Interviewer: The binder covers a surface of strands and adjoining loops on a thioesterase domain-containing protein.

The target sequence is: MESDRNAAERMFEADDASRRLGMELLEAGDGAARVRMTVAGDMVNGHGIAHGGFVFTLADTAFACACNSHGPVTVAAGADITFVTSAKEGDELTAVATERTRFGRSGVYDVTVLRGDEVVAEFRGRSRTIQRTTEG

The starting antibody Fv is: VH: EVQLVQSGAEVKKPGSSVKVSCKASGYTMSTYYLSWVRQAPGQGLEWMGEILALNGGTYYAQKFQGRVTITADESTSTAYMELSSLRSEDTAVYYCARINLADLQLDYWGQGTLVTVSS VL: NFMLTQPHSVSESPGKTVTISCTRSSGSSFKFEAQWYQQRPGSAPTTVIYRNDERPSGVPDRFSGSIDSSSNSASLTISGLKTEDEADYYCQSYDLSSRDWVFGGGTKLTVL

A model of the two together, with the target as the first chain:
């Protein structure tokens, strides 16, 4: 059972922060990932709009799954987000992470956060591999 | 109602360029990905590329890299696809289609624009 | 990148059931998720199935989709076949790692 899951899937299963926020890993592999989250009532501000930090966290989890899908332990070195549209309670958000490039111990990943087919945010993460361990 | 309305048919000579327009209505174009797909006569569908109008970000299919340019004008809610160095095998119906990346589908399509390349 | 292979044509009588196959070539590490489009002559494609087995609003429930992960194939099944189902059918799958929208070659369905 455990040996059948890749490193990103195992990392996500142990991720209390993401599970506490109700995130669901849809798939991860080959430097890509998809993660889903429904905006809960305790995630919105006084205007009924999801705090950007929760949208950022969703994008960051998808980024983390994508960069760790290669196996070696990889962490965030930096990130930027542009909030395109707001999200509100009940919205089902999907983060789609794709690898742009890798060079040495570094990588660049793009994440699009969507409500259906509408873009909610665009995120770019910069990764750093901190331990080159071959996982079999 | 979501609608994508494309420019009319064109006849072009080899070596020239064509620019097809796609006017969006019934939604805010700038916050959705829009793609271009072509279909040669009697042939299948072939994805060419996509754009997010808000920031002008594009992705192109490898086959068309260097020959296709996709742009958008938010003020007129219109996207454009320009294909350069036309050849007879570029004769096709060109479609714009809205991407639903969460569902991995192209959910709304324009009516198509026939581009004929002949000498 | 992968390719999607469909039979060139299928035919069946009104009221019967037809199944159209779509086989993905090897080379992808992701689960096979297939979308299906119907295209009538002179018209743009429209979605009849997405994410293997989901139907958009307005698509009759006699359209169904399935996936067989062991054979890397997807199927579109149309039961209670009607003459208006005569069309070209395309499978499509998204290559997440390269952001590439891959289409099959299409299948012409004839209803006789």
């Amino acid at each position: 059972m455990e040996s059948d899951r890749n490193a990103a899937e195992r990392m996500f299963e142990a991720d209390d922060a993401s599970r506490r926020l109700g995130m669901e890993l849809l798939e991860a592999g080959d430097g890509a990932a998809r993660v889903r989250m429904t905006v809960a009532g305790d995630m919105v501000n006084g205007h009924g709009i999801a705090h950007g930090g929760f949208v950022f966290t969703l994008a960051d989890t998808a980024f983390a799954c994508a960069c760790n899908s290669h196996g070696p332990v990889t962490v965030a070195a930096g990130a930027d987000i542009t909030f395109v549209t707001s999200a509100k309670e009940g919205d089902e958000l999907t983060a789609v992470a794709t690898e742009r490039t890798r060079f040495g111990r570094s990588g660049v990943y793009d994440v699009t956060v969507l409500r259906g087919d509408e873009v909610v945010a665009e995120f770019r993460g910069r990764s750093r591999t901190i331990q080159r361990t071959t996982e079999g | 109602e979501v609608q994508l309305v494309q420019s009319g048919a064109e006849v072009k000579k080899p070596g020239s360029s064509v620019k097809v327009s796609c006017k969006a209505s019934g939604y805010t174009m700038s916050t959705y990905y829009l793609s271009w797909v072509r279909q040669a006569p009697g042939q299948g569908l072939e994805w060419m590329g996509e754009i997010l109008a808000l920031n002008g970000g594009t992705y192109y299919a490898q086959k068309f890299q260097g020959r296709v340019t996709i742009t958008a004008d938010e003020s007129t809610s219109t996207a454009y696809m320009e294909l350069s160095s036309l050849r007879s095998e570029d004769t096709a119906v060109y479609y714009c289609a809205r991407i639903n990346l969460a569902d991995l589908q192209l959910d709304y399509w324009g009516q198509g624009t026939l581009v004929t390349v002949s000498s | 990148n992968f390719m999607l292979t469909q039979p060139h044509s299928v035919s069946e009588s009104p009221g019967k059931t037809v199944t159209i196959s779509c086989t993905r070539s090897s080379g992808s590490s992701f689960k096979f998720e297939a979308q299906w489009y119907q295209q009538r002559p002179g018209s743009a494609p429209t979605t009849v199935i997405y994410r293997n087995d989901e139907r958009p609003s307005g698509v009759p429930d006699r359209f169904s989709g399935s996936i067989d992960s062991s054979s890397n194939s997807a199927s579109l099944t149309i039961s209670g076949l009607k003459t208006e189902d005569e069309a070209d059918y395309y499978c499509q799958s998204y290559d997440l790692s390269s952001r590439d929208w891959v289409f099959g070659g299409g299948t012409k369905l004839t209803v006789l």

How do they meet?

Designer: The heavy chain lies over target V84, V96, L114 and much of G116 to E122, while the light chain covers E27 to R34 and reaches T98. Binder residues are labelled heavy or light, with sequential numbering along each chain; the rest belong to the target. The structures and the direction of every binding change are computed, with no measurement to confirm them.

Interviewer: Heavy G57, in CDR-H2, has no stable target contact. What does heavy G57N do?

Designer: The variant is predicted to bind more tightly and becomes the working design. The asparagine grazes R100, D110 and E122, and the backbone of heavy T58 gains a hydrogen bond to R100. Replacing flexible glycine may settle the loop against the target.

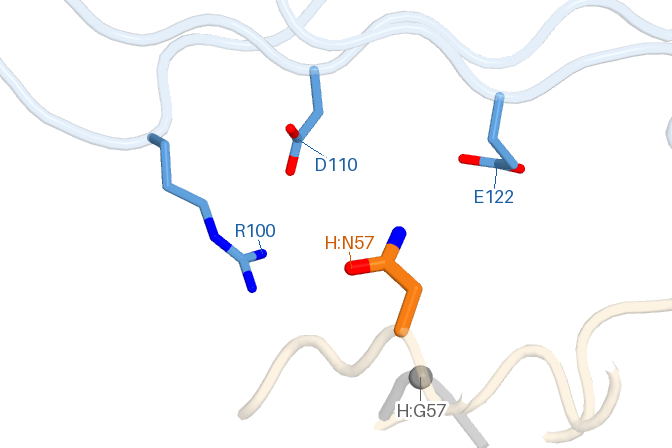
Heavy G57N is shown with the old residue gray, the new one orange, and target R100, D110 and E122 blue. Each close-up shows one of several predicted models, with close polar atoms joined by dashes; the text counts only contacts that most of the models share.

Interviewer: Light R99, in CDR-L3, rests against T98. How about light R99D?

Designer: The predicted effect is strongly negative, so arginine stays. No reliable pose emerges. Aspartate may be too short to reach T98, and it brings negative charge toward a largely acidic surface.

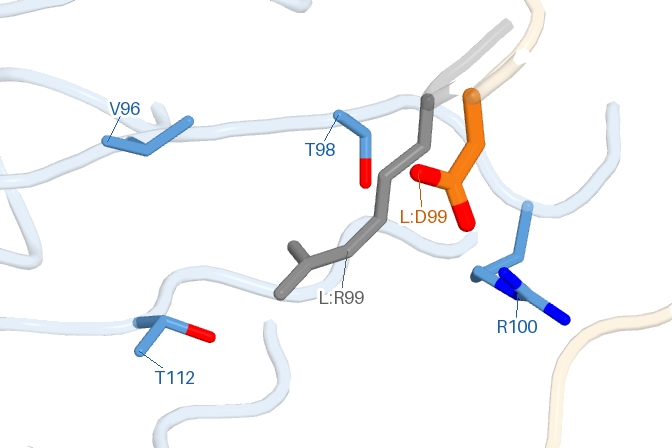
Light R99D is shown with target V96, T98, R100 and T112.

Interviewer: In that loop, light S97 brushes D30 and A32, while light S98 has no lasting contact. And light S97V/S98L?

Designer: Predicted binding is tighter, and both mutations are kept. The valine packs against D30, the leucine makes no steady contact, and light S29 loses its hydrogen bond to D30. Added packing or a changed loop shape could explain the gain, but neither mutation can be credited alone.

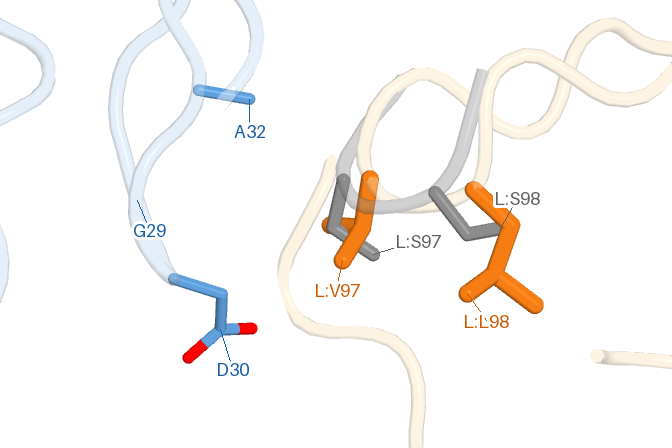
Light S97V/S98L is shown with target G29, D30 and A32.

Interviewer: Heavy L101, in CDR-H3, sits on V96 and L114. What happens with heavy L101T?

Designer: It is predicted to bind far more weakly and is dropped. Threonine touches the same two residues, but being smaller and partly polar, it probably covers this hydrophobic patch less well.

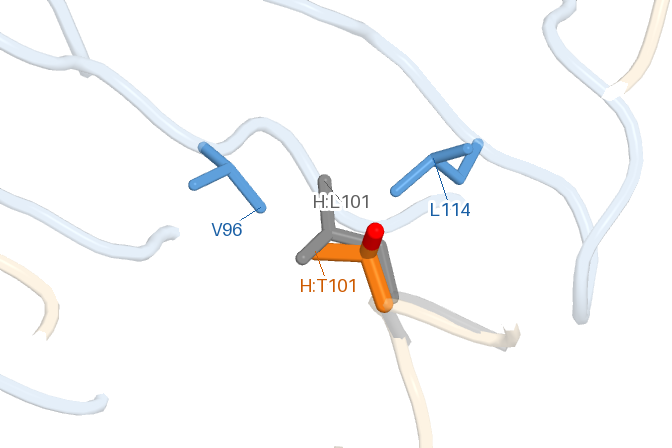
Heavy L101T is shown with target V96 and L114.

Interviewer: Heavy Q105, also in CDR-H3, makes no consistent target contact. What about heavy Q105Y?

Designer: The predicted effect is positive, and it joins the working design. Tyrosine has no steady contact either, but the heavy A102 backbone gains hydrogen bonds to R34 and R36, and heavy D103 gains a salt bridge with R36. A hydrogen bond from heavy Y59 to D110 is lost. The ring may help indirectly by positioning CDR-H3.

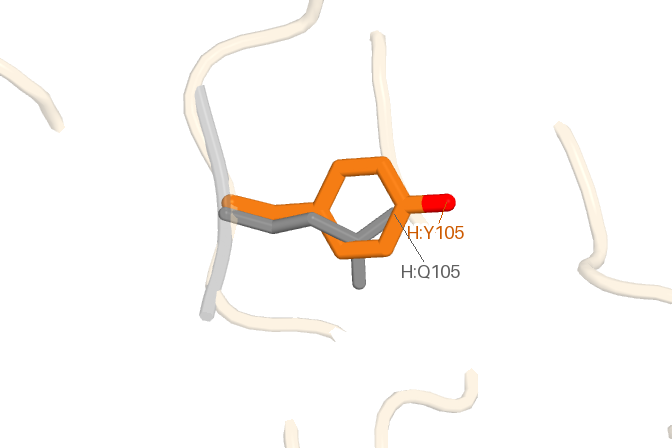
Heavy Q105Y is shown with no target residue near enough to draw.

Interviewer: Light S29, in CDR-L1, now only skims D30. How does light S29D fare?

Designer: Predicted binding is about the same, so serine remains. Aspartate has no stable target contact, which may be why its charge is tolerated.

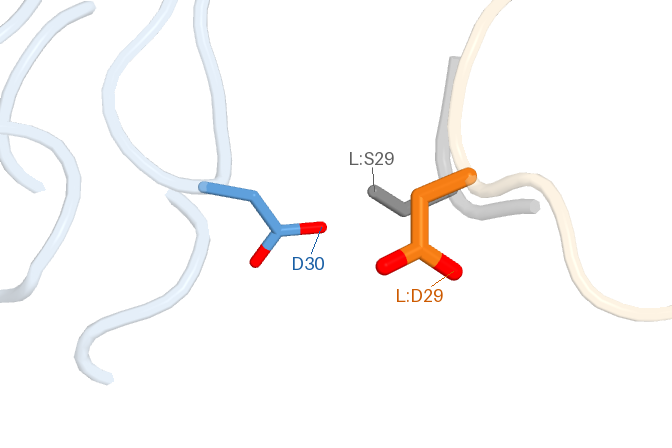
Light S29D is shown with target D30.

Interviewer: Heavy D107, in CDR-H3, lies near the similarly charged D117. What comes of heavy D107E?

Designer: The predicted effect is neutral, and aspartate is retained. Glutamate also sits near D117, so lengthening the side chain presumably leaves any repulsion in place.

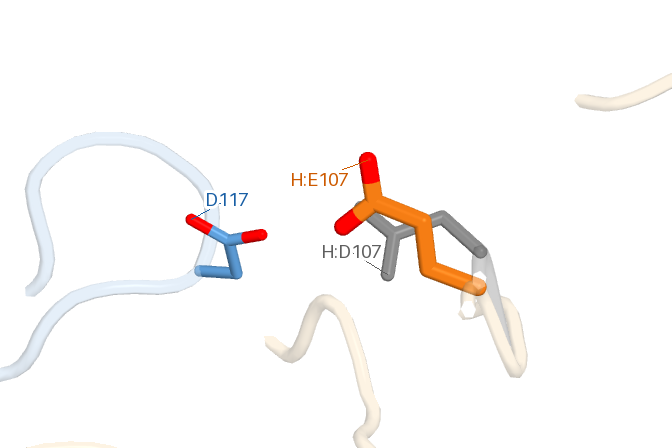
Heavy D107E is shown with target D117.

Interviewer: Light V97 leans on D30. What does light V97E do?

Designer: This variant is predicted to bind more weakly, so valine stays. Glutamate still packs against D30, but the two neighbouring negative charges likely repel.

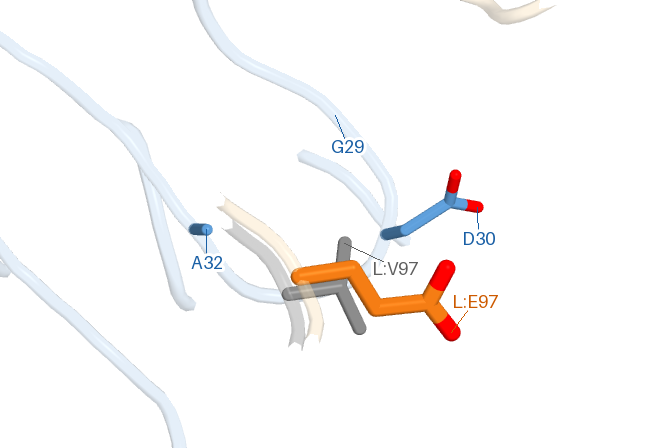
Light V97E is shown with target G29, D30 and A32.

Interviewer: Heavy A102 lies against T94 and G116, with its backbone hydrogen-bonded to R34 and R36. And heavy A102D?

Designer: Predicted binding is much weaker, and the mutation is discarded. There is no dependable pose to inspect. Despite the nearby target arginines, this close-fitting spot may lack room for a larger, charged group.

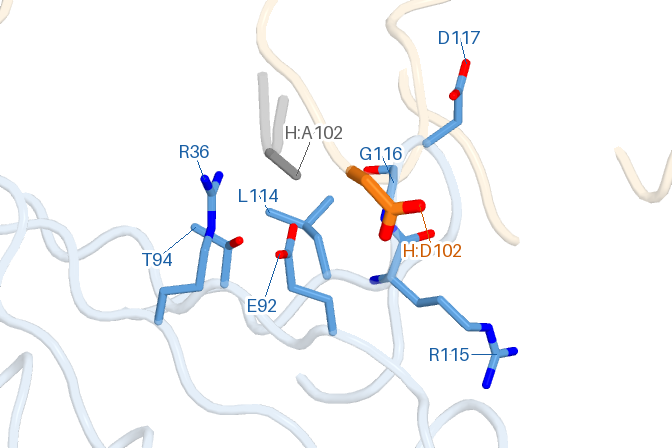
Heavy A102D is overlaid on the earlier pose, with target R36, E92, T94, G116 and D117.

Interviewer: Heavy N100, in CDR-H3, contacts G116 and D117, and light F30, in CDR-L1, covers E27, A28 and G29. What about heavy N100G/light F30D?

Designer: The pair has a large negative predicted effect and is not kept. Its pose is uncertain. Glycine could loosen CDR-H3, while aspartate replaces an aromatic surface with an acid near E27, but this variant cannot separate the two.

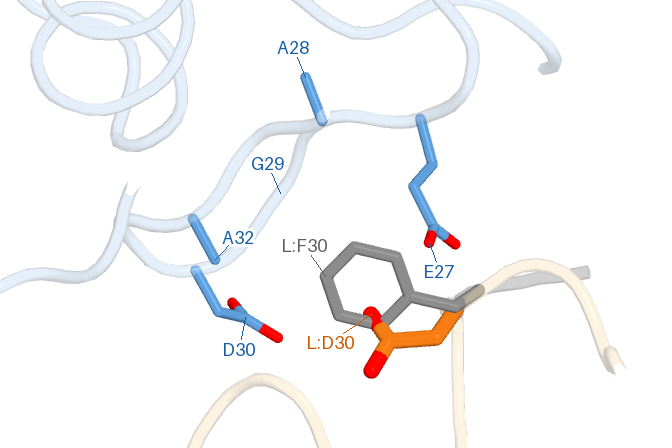
Light F30D is overlaid on the earlier pose, with target E27, A28, G29, D30 and A32.

Interviewer: Back at light S29, with its glancing contact to D30, what does light S29T do?

Designer: It leaves predicted binding essentially unchanged, and serine stays. Like aspartate, threonine finds no lasting contact, suggesting this position contributes little in the working design.

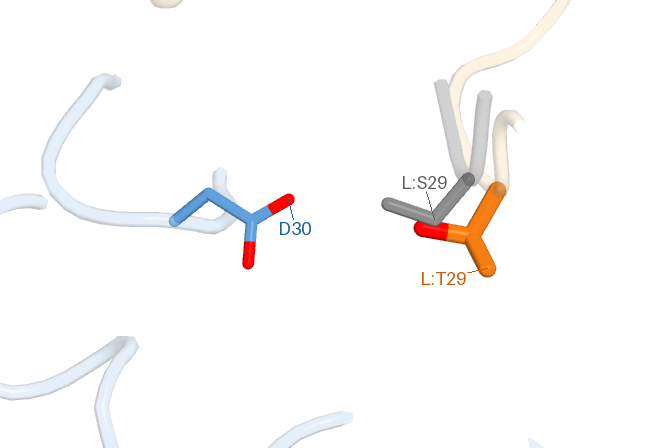
Light S29T is shown with target D30.

Interviewer: Light L96, in CDR-L3, nestles among E27, A32, A33 and R34. How about light L96D?

Designer: It is predicted to bind far more weakly, so leucine remains. The complex cannot be placed with confidence. Aspartate probably gives up nonpolar packing while putting a like charge near E27.

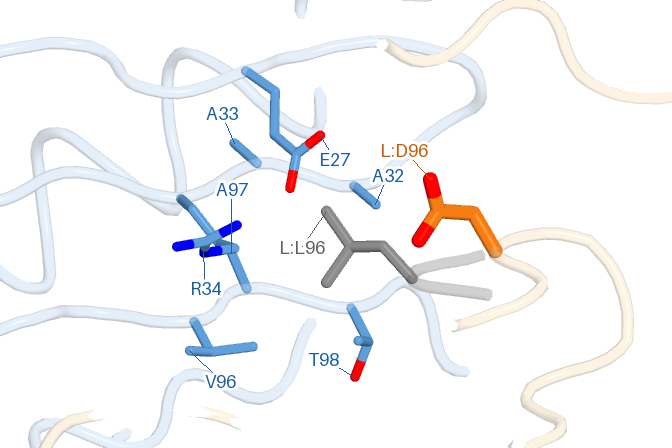
Light L96D is overlaid on the earlier pose, with target E27, A32, A33 and R34.

Interviewer: Heavy L101 now touches T112 as well as V96 and L114. What happens with heavy L101I?

Designer: The predicted effect is negative, and leucine is kept. Isoleucine holds V96 and L114 but loses T112. Like threonine, it branches close to the backbone, so shape seems to matter here alongside hydrophobicity.

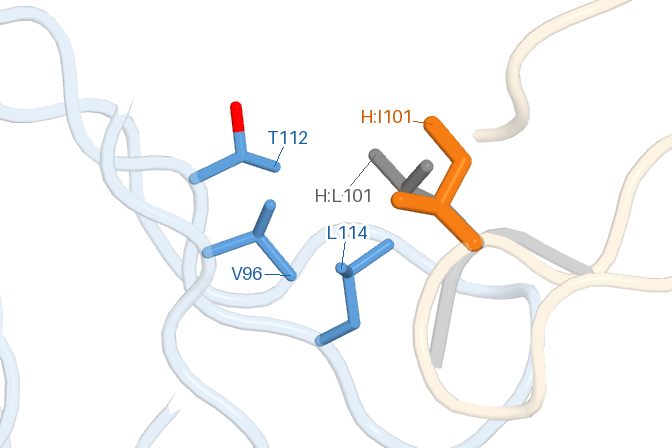
Heavy L101I is shown with target V96, T112 and L114.

Interviewer: And heavy N100G alone, replacing the asparagine that rests on G116 and D117?

Designer: Much weaker binding is predicted, so asparagine stays. The binder adopts a different pose, where the glycine backbone hydrogen-bonds to R34. Asparagine may hold the loop in register. Since this mutation suffices for a large loss, the separate effect of light F30D remains unknown.

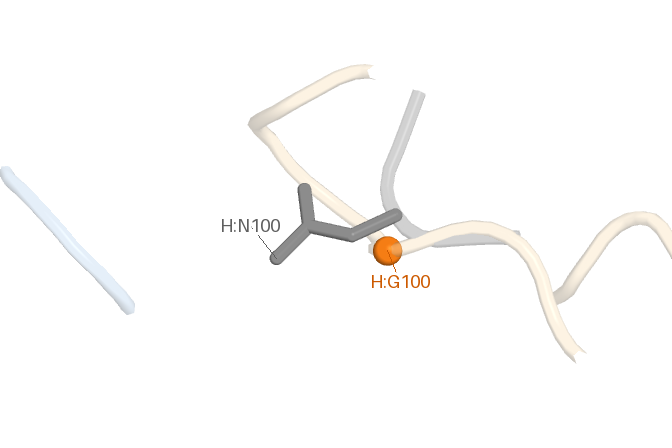
Heavy N100G is shown with the old binder overlaid on the new pose and no target residue near enough to draw.

Interviewer: Heavy Y59, in CDR-H2, lightly touches R100 and D110. What does heavy Y59R do?

Designer: Predicted binding hardly moves, and tyrosine is retained. Arginine makes no stable contact. Elsewhere, heavy L52 loses its packing against V119 and E122, and light R99 approaches the like-charged R100, while heavy D103 is no longer near the acidic E92. These shifts may offset one another, though the contacts do not clearly explain the result.

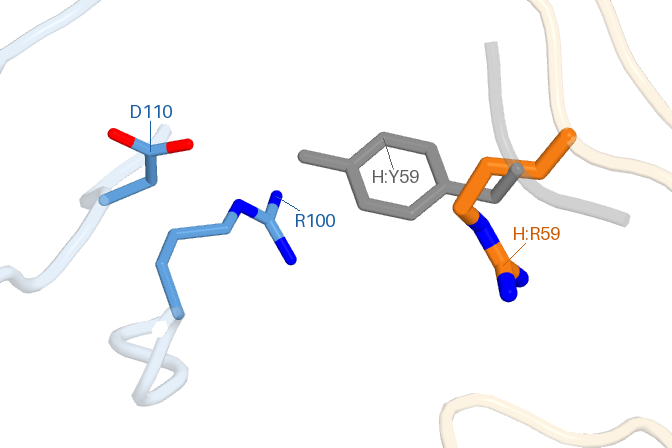
Heavy Y59R is shown with target R100 and D110.

Interviewer: Heavy L54, in the same loop, sits against V84. How does heavy L54V fare?

Designer: The predicted effect is neutral, and leucine stays. The shorter valine only grazes V84, so close packing there seems to add little.

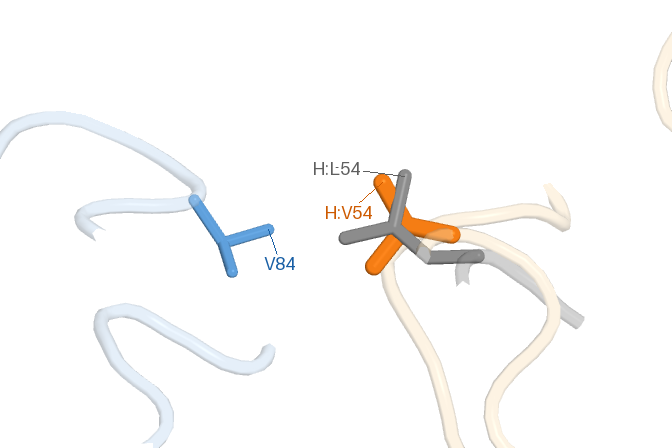
Heavy L54V is shown with target V84.

Interviewer: Which design ranks best overall?

Designer: The one carrying heavy G57N/Q105Y and light S97V/S98L, which is predicted to bind far more tightly than the start and has a confidently modelled interface.

Its sequence is: VH: EVQLVQSGAEVKKPGSSVKVSCKASGYTMSTYYLSWVRQAPGQGLEWMGEILALNGNTYYAQKFQGRVTITADESTSTAYMELSSLRSEDTAVYYCARINLADLYLDYWGQGTLVTVSS VL: NFMLTQPHSVSESPGKTVTISCTRSSGSSFKFEAQWYQQRPGSAPTTVIYRNDERPSGVPDRFSGSIDSSSNSASLTISGLKTEDEADYYCQSYDLVLRDWVFGGGTKLTVL

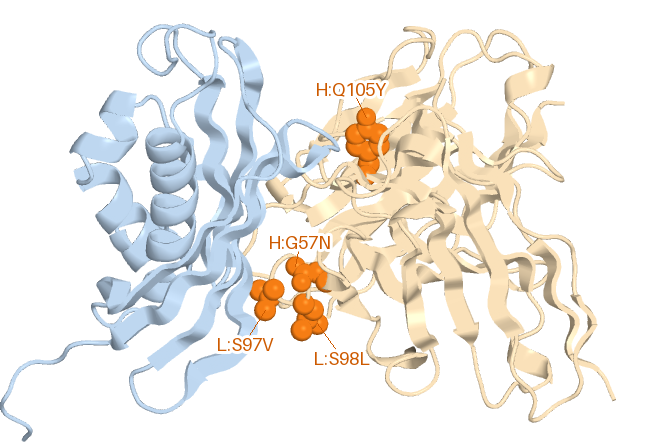
The whole final complex shows the target in pale blue and the binder in pale orange, with side chains that differ from the start as orange spheres.

Interviewer: What does this target want from a binder?

Designer: The predictions favor leucine at heavy 101 over V96, T112 and L114, flanked by asparagine at heavy 100 and a small alanine at heavy 102. They also favor leucine at light 96 beside A32 and R34, and arginine at light 99. Asparagine at heavy 57, tyrosine at heavy 105 and the valine-leucine pair at light 97 and 98 add support, perhaps partly by shaping their loops.

The modelled interface also includes hydrogen bonds from heavy T31 to E118 and V119 and from heavy Y33 to E122, salt bridges from heavy R98 to D117 and light E33 to R34, and light F30 lying over E27 to G29, though no variant isolates their contributions. Light 29 and heavy 54, 59 and 107 tolerate the mutations tried.

The predictions argue against acidic side chains at light 96, 97 and 99 or heavy 102, glycine at heavy 100, and side chains that branch near the backbone at heavy 101.